# Designing a minibinder against an ArsR family regulator

The target is an ArsR family transcriptional regulator from Clostridiaceae.

Target sequence: MLSVQNFLKLISDESRLRILMLLTETSLCVCELEGILNLSQPKVSKVLSKFRDLGLVTDHRKGKFIYYELHLTDPIQKSMIESLKGHIKDLPQLYSDYQRLALKDQFSTSCCNNIEKKGD

Starting binder: DLDDIILELIYELQRSFEYYYYYVYDDDDDDDDEDDELEQKMSEFMNELYRIIDNYDKYDSFSYYILYDLNELLDKFKEFIRN

Computed backbone of the complex, before any changes:
């Protein structure tokens, strides 16, 4: 069981918080998270592995990709996250991340296009 | 069948890459610059996997070729983590 203090320590990291908050909206794969957040694939994968090991996310296969979804069962953790979500417009980085979700609408596999040709 | 084997191997590779990087660097205990080389190497493995997946998506009829490429990638990774 993850204590309140350990949960707060976990999400005090900017990358972890950004990934967690996007997963409140929808399930996402590593490529989508990389593209939305401009984080490297290994860093995204490392965070997702940590979240899965702590029981905070689950995953499922969807075609050839693994999609991750938030799995918060602790009511205190849920309340903290919902509070941040309710104030998203006051949180510039998280709000920007949320706005970028609309850009992923046509391509889970177009996240893979960044592999061939980095954004010029 | 062959498509099921390919999808299972893709899943296995994704998991292996995720867990290896997670186990080597738990939390943010390490200083920034020390891990750049490992992160770059892991990016190379992940990029190659996604290149193979893209080929599979384009060439449904080349499943044996894709399986060969996936197994080569797995062997390269096993050799990397052994050293």
């Amino acid at each position: 069981m993850l204590s309140v203090q350990n949960f707060l320590k976990l999400i005090s990291d900017e990358s972890r918080l950004r990934i967690l908050m996007l997963l409140t909206e929808t399930s996402l794969c590593v490529c989508e998270l990389e593209g939305i957040l401009n984080l490297s694939q290994p860093k995204v994968s490392k965070v997702l592995s940590k979240f899965r090991d702590l029981g905070l996310v689950t995953d499922h296969r969807k075609g050839k990709f693994i999609y991750y979804e938030l799995h918060l069962t602790d009511p205190i953790q849920k309340s903290m996250i919902e509070s941040l979500k309710g104030h998203i417009k006051d949180l510039p980085q998280l709000y920007s991340d949320y706005q970028r979700l609309a850009l992923k609408d046509q391509f889970s596999t177009s996240c893979c296009n960044n592999i061939e040709k980095k954004g010029d | 069948d062959l498509d099921d084997i390919i999808l299972e191997l893709i899943y296995e590779l994704q998991r292996s890459f995720e867990y290896y990087y997670y186990y080597v660097y738990d939390d943010d205990d390490d200083d920034d610059d020390e891990d750049d080389e490992l992160e770059q190497k892991m990016s190379e493995f992940m990029n190659e996997l996604y290149r193979i997946i893209d080929n599979y998506d384009k060439y449904d009829s080349f499943s044996y070729y894709i399986l060969y490429d996936l197994n080569e990638l797995l062997d390269k990774f096993k050799e990397f983590i052994r050293n």

All structures and effects on binding here are a model's predictions, plausible guesses that have not been measured.

## Along the binder's helices

Problem 1. Binder I10, in the first helix, grazes target K64, while I53, in the second, packs against target K64 and F65. What does I10E+I53W do?

Solution. Predicted binding is reduced, and the model cannot place the binder reliably. Tryptophan may crowd the site, but either replacement could be responsible.

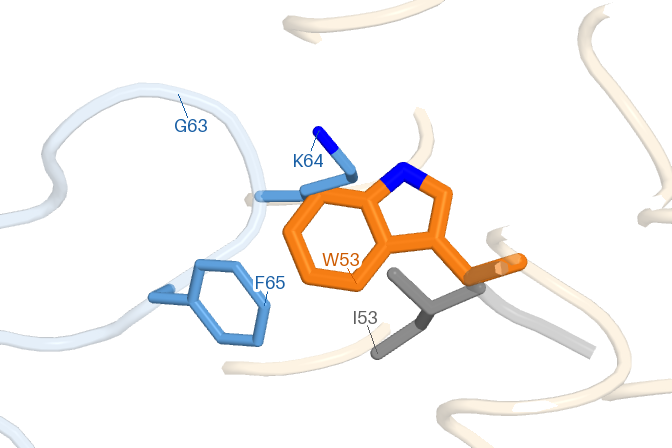
I53W near target G63, K64 and F65, overlaid on the earlier pose, with the old side chain gray, the new one orange and target residues blue. Here and below, any dashes link polar atoms that lie close in one sampled model; the text goes by what most predictions agree on, which may be fewer bonds.

Problem 2. In the first helix, Y19 packs against and hydrogen-bonds to target R52, and Y25 makes a backbone hydrogen bond with target K46. How does Y19H+Y25W fare?

Solution. This step is a predicted loss, with an uncertain pose. Histidine might not reproduce tyrosine's hold on the arginine, though the added bulk at 25 is also suspect.

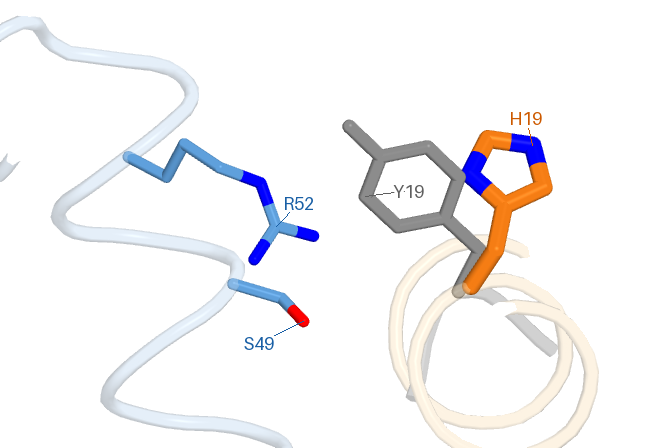
Y19H beside target S49 and R52.

Problem 3. Binder E18 forms a salt bridge with target R52, hydrogen-bonds to Y68 and touches S45. Binder Y22 lies against target K46, S49, K50 and D53, hydrogen-bonding to the last. What follows from E18R+Y22F?

Solution. Predicted affinity is lower, and no dependable pose emerges. Arginine would face a like charge, and phenylalanine lacks tyrosine's hydroxyl, so both may contribute.

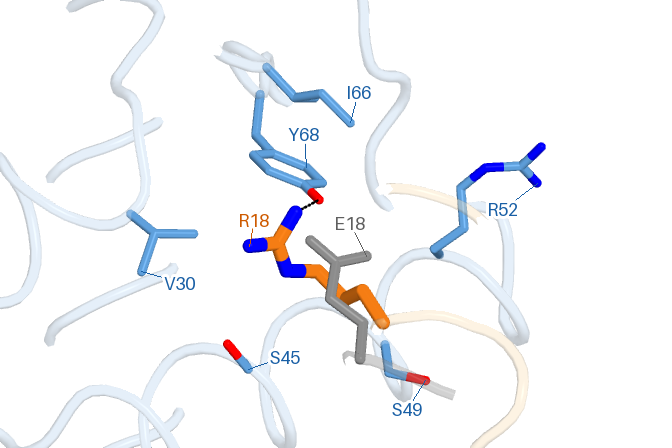
E18R among target S45, S49, R52 and Y68.

Problem 4. Binder Y21 rests on target P42 and K46, next to Y22 and its bond to target D53. What about Y21W+Y22W?

Solution. The pair is predicted to be damaging and leaves the placement unclear. Two adjacent tryptophans may be too bulky for this target helix.

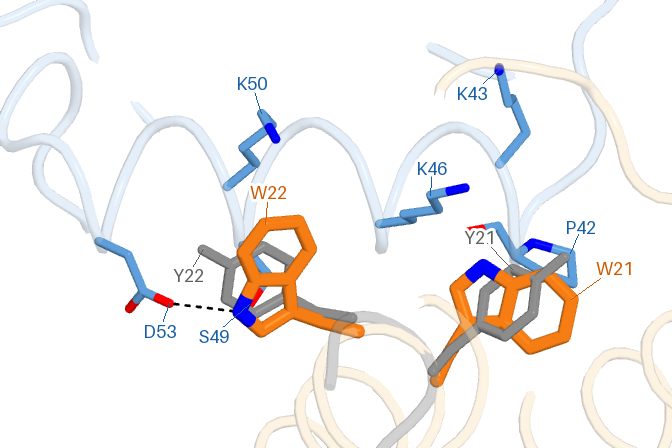
Y21W+Y22W facing target P42, K46, K50 and D53.

Problem 5. Binder R15 forms a salt bridge with target D59 and touches I66, but also presses against the like-charged R52. Y22 still bonds to target D53. What does R15Q+Y22W do?

Solution. Predicted binding is reduced, without a trustworthy pose. Glutamine removes the attraction along with the repulsion. Every step replacing Y22 has lost ground, which suggests that tyrosine suits this site, although none isolates it.

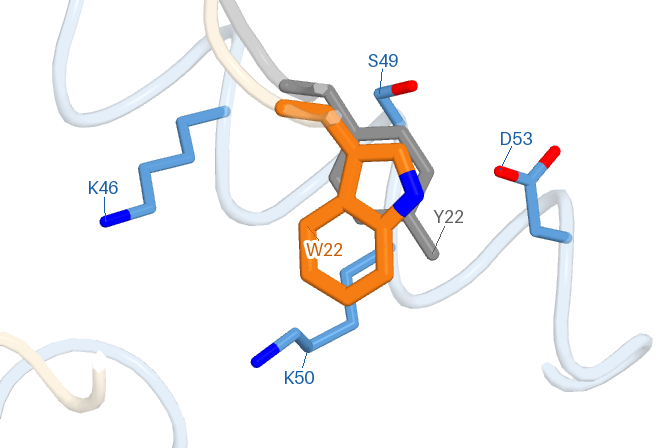
Y22W near target K46, S49, K50 and D53.

## The connecting loop and its flanking helices

Problem 6. Binder loop residue D26 forms a salt bridge with target K50, and second-helix Y50 packs against target C31, Q41 and F65. What is the effect of D26E+Y50F?

Solution. Predicted binding is about unchanged. F50 keeps the same partners, suggesting that the ring matters more than the hydroxyl. E26 makes no lasting contact, and binder Q14 loses a hydrogen bond to the target K64 backbone.

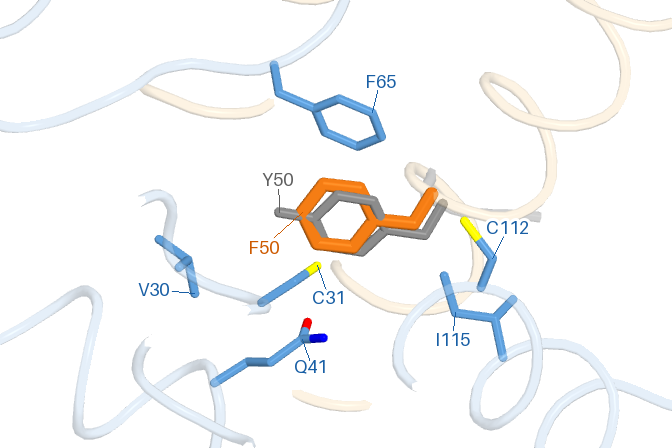
Y50F beside target C31, Q41 and F65.

Problem 7. Binder K58, in the second helix, has no persistent target partner. How does K58P fare?

Solution. It is predicted to be tolerated, and proline also stays clear of the target. Binder D57 loses its salt bridge with target K64, perhaps offset by new first-helix contacts with target K46, D59 and R61.

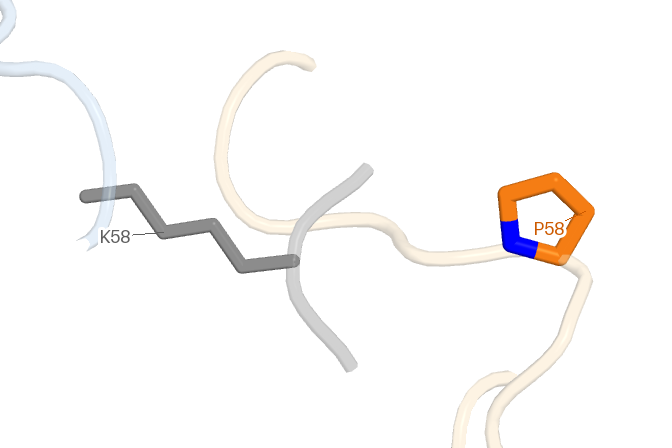
K58P with the old binder overlaid on the new pose and no target residue close enough to draw.

Problem 8. Binder D26 pairs with target K50, and second-helix S43 touches target P42. What does D26N+S43G do?

Solution. Predicted affinity hardly moves. N26 gives up the salt bridge and G43 only brushes the proline, so both original contacts seem dispensable.

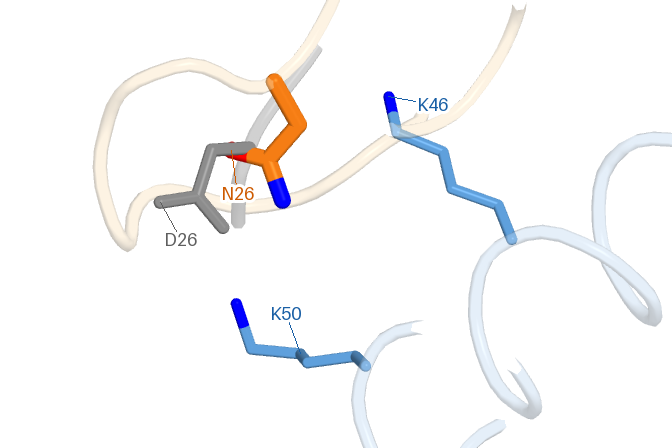
D26N near target K46 and K50.

Problem 9. Binder E18 pairs with target R52, while Y21 covers target P42 and K46. What happens with E18H+Y21E?

Solution. The result is a predicted loss with an unresolved pose. Likely costs include the missing salt bridge and a charged group against the nonpolar proline.

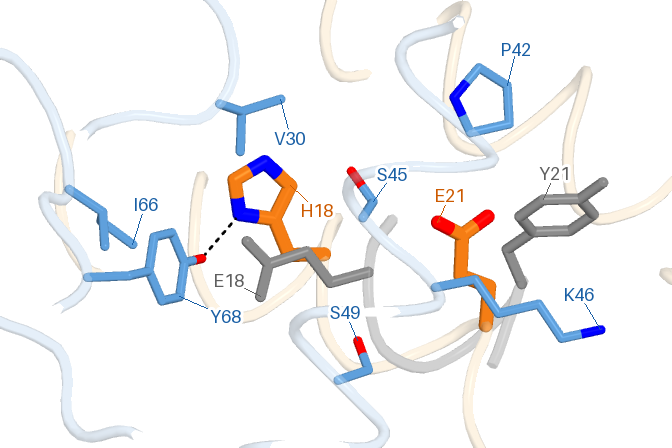
E18H+Y21E around target P42, S45, K46 and Y68.

Problem 10. Binder loop residue D28 just reaches target R16. What does D28N do?

Solution. Predicted binding is essentially unchanged, although the variant's placement is uncertain. This marginal charge probably contributes little.

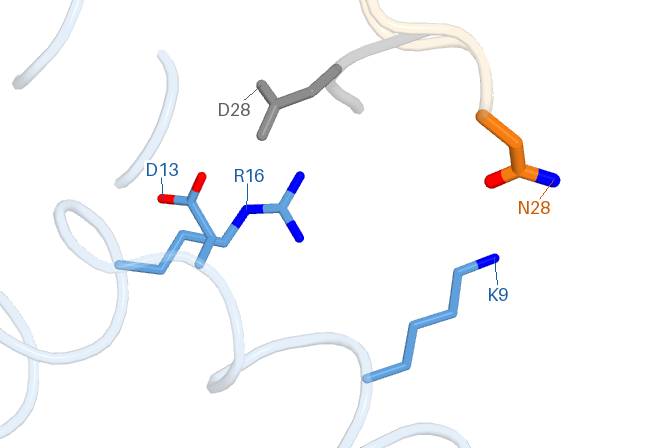
D28N near target K9, D13 and R16, overlaid on the earlier pose.

Problem 11. Binder loop residue D27 skims target R16, K46 and K50, and second-helix N47 lightly touches target Q41. How does D27T+N47L fare?

Solution. Predicted affinity is lower, and the model settles on no clear pose. Such faint original contacts do not explain the loss.

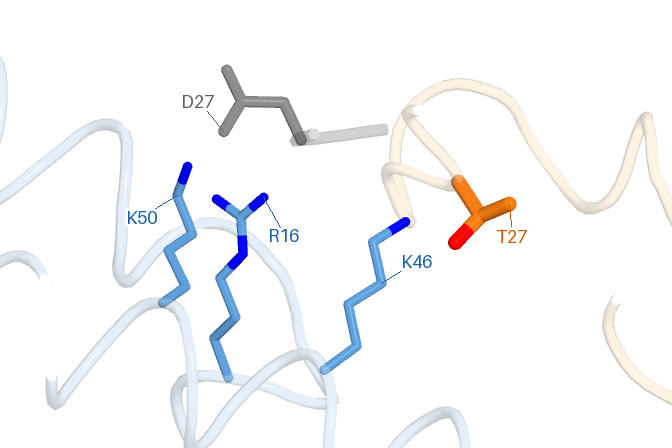
D27T near target R16, K46 and K50, overlaid on the earlier pose.

## Around target Q41 and P42

Problem 12. Binder Y21 and S43 both touch target P42, and Y21 also meets target K46. What follows from Y21F+S43P?

Solution. This step is predicted to be damaging, with a doubtful pose. Proline may distort the second helix, so phenylalanine cannot be judged separately.

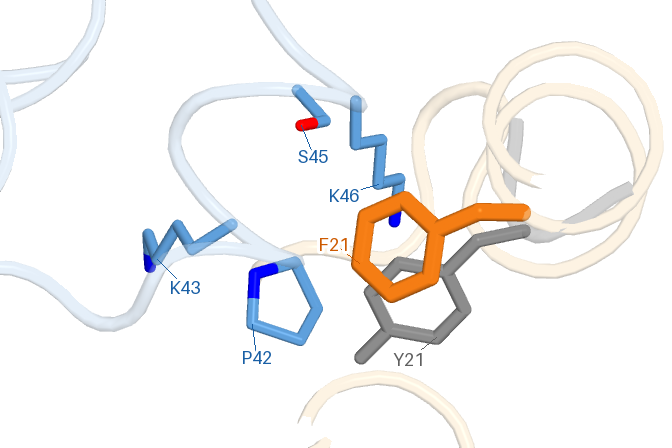
Y21F near target P42 and K46, overlaid on the earlier pose.

Problem 13. Binder Y21 sits against target P42 and K46. What does Y21L do alone?

Solution. Predicted binding is greatly improved, and this becomes the best design so far. L21 packs against target P42, while binder Y11 gains contacts with target K64 and F65 and a hydrogen bond to the G63 backbone. The smaller nonpolar side chain may let the whole helix seat better.

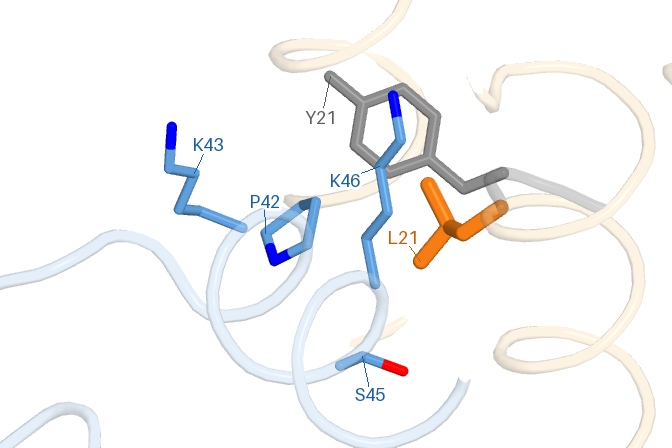
Y21L beside target P42, K43, S45 and K46.

Problem 14. In the design carrying L21, binder N47 hydrogen-bonds to target Q41. What is the effect of N47Q?

Solution. It brings a large predicted loss. Q47 only grazes the target glutamine, so one extra methylene apparently puts the amide out of position. Asparagine stays.

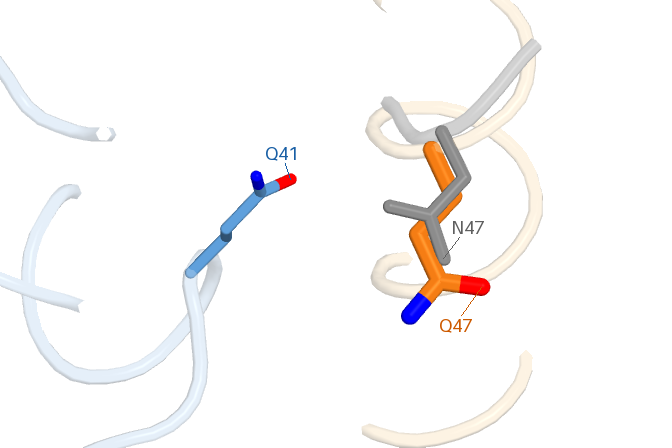
N47Q beside target Q41.

Problem 15. Binder I10 now packs against target K64, while loop residue E34 has no regular partner. How does I10M+E34M fare?

Solution. The pair is predicted to be advantageous, and both replacements are carried forward. M10 keeps the lysine contact, and M34 reaches target P42, plausibly extending the nonpolar cover there. Binder D30 gains a salt bridge with target K9, though binder E18 and D32 approach the like-charged target D59 and D13. Neither methionine can be credited alone.

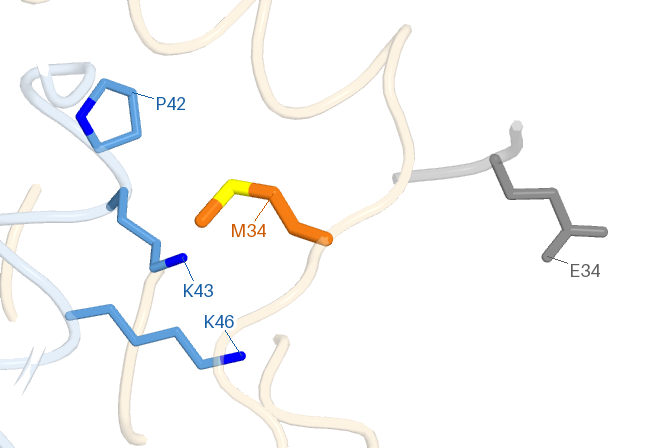
E34M near target P42, K43 and K46, with the old binder overlaid on the new pose.

## From target R52 to the interface rim

Problem 16. Binder R15 pairs with target D59, touches I66 and sits near R52. Binder Y19 now lacks a stable contact. What does R15Y+Y19D do?

Solution. Predicted binding is about the same, so neither replacement is kept. D19 forms a salt bridge with target R52, and Y15 hydrogen-bonds to target D59 while still touching I66. Lost salt bridges, at position 15 and from the binder loop to target K9 and R16, may cancel the benefit.

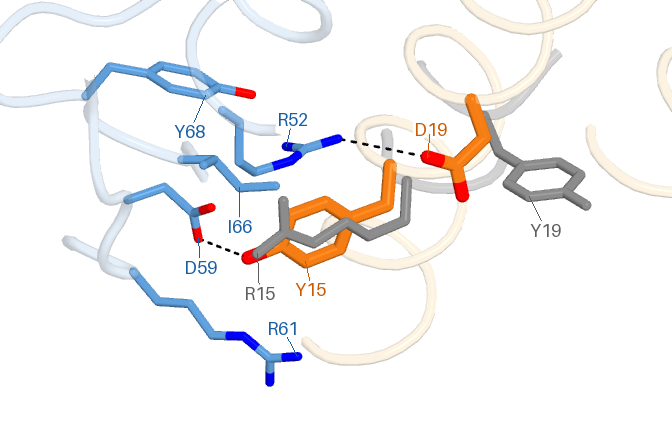
R15Y+Y19D near target R52, D59 and I66.

Problem 17. Binder E18 contacts target S49, R52 and Y68 but lies near the like-charged D59, and Y19 remains unpartnered. What happens with E18G+Y19D?

Solution. This is a predicted gain, and both replacements join the best design so far. G18 makes backbone hydrogen bonds with target S45 and S49. D19 takes over the salt bridge to target R52 and also bonds to S49. Shifting the acid probably eases repulsion while glycine permits a closer approach, though the two effects are not separated.

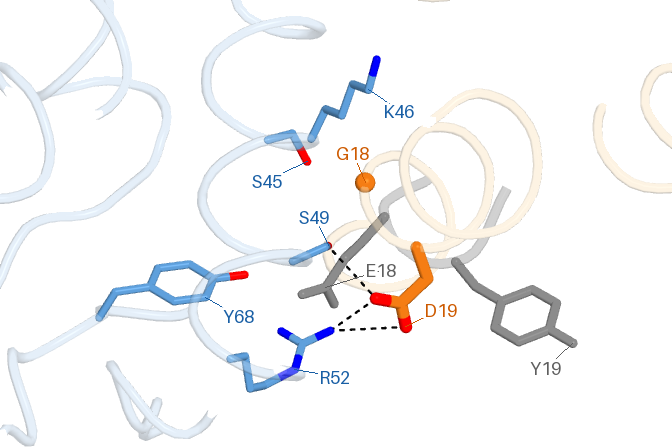
E18G+Y19D facing target S45, S49 and R52.

Problem 18. Binder D54, in the second helix, makes no sustained target contact. What does D54E do?

Solution. It is predicted to be tolerated but is not kept. E54 merely brushes target S110, probably too lightly to matter.

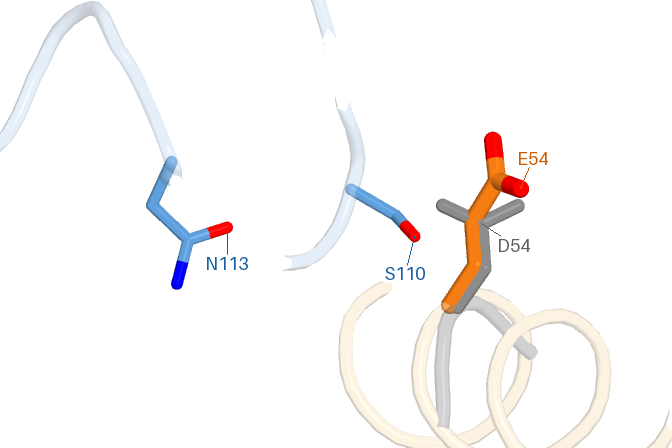
D54E near target S110 and N113.

## What this target wants

The best design overall carries I10M+E18G+Y19D+Y21L+E34M. Its predicted binding is far better than the starting binder's, and its interface is modelled with confidence.

Final binder: DLDDIILELMYELQRSFGDYLYYVYDDDDDDDDMDDELEQKMSEFMNELYRIIDNYDKYDSFSYYILYDLNELLDKFKEFIRN

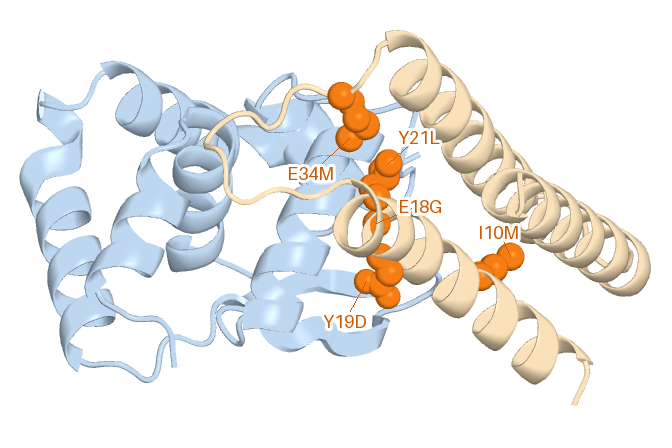
The final complex, with the target pale blue, the binder pale orange and side chains that differ from the start as orange spheres.

The predictions favor nonpolar cover over target P42, above all leucine at binder position 21, supported by M34, M42 and M46. Along the same target helix, they favor glycine at binder 18 together with aspartate at 19, facing target S45, S49 and R52, and keeping binder Y22 bonded to target D53.

At target K64, F65 and I66, the modelled interface rests on binder M10, Y11, Q14, I53 and an aromatic ring at 50. Binder E8 and R15 supply complementary charges for target R61 and D59. The acids at binder 26 and 28 appear to matter less.

The clearest thing to avoid is lengthening binder N47 to glutamine. With less certainty, because they come from paired replacements, the predictions also disfavor tryptophan at binder 21, 22 or 53, arginine or histidine at 18, and proline at 43.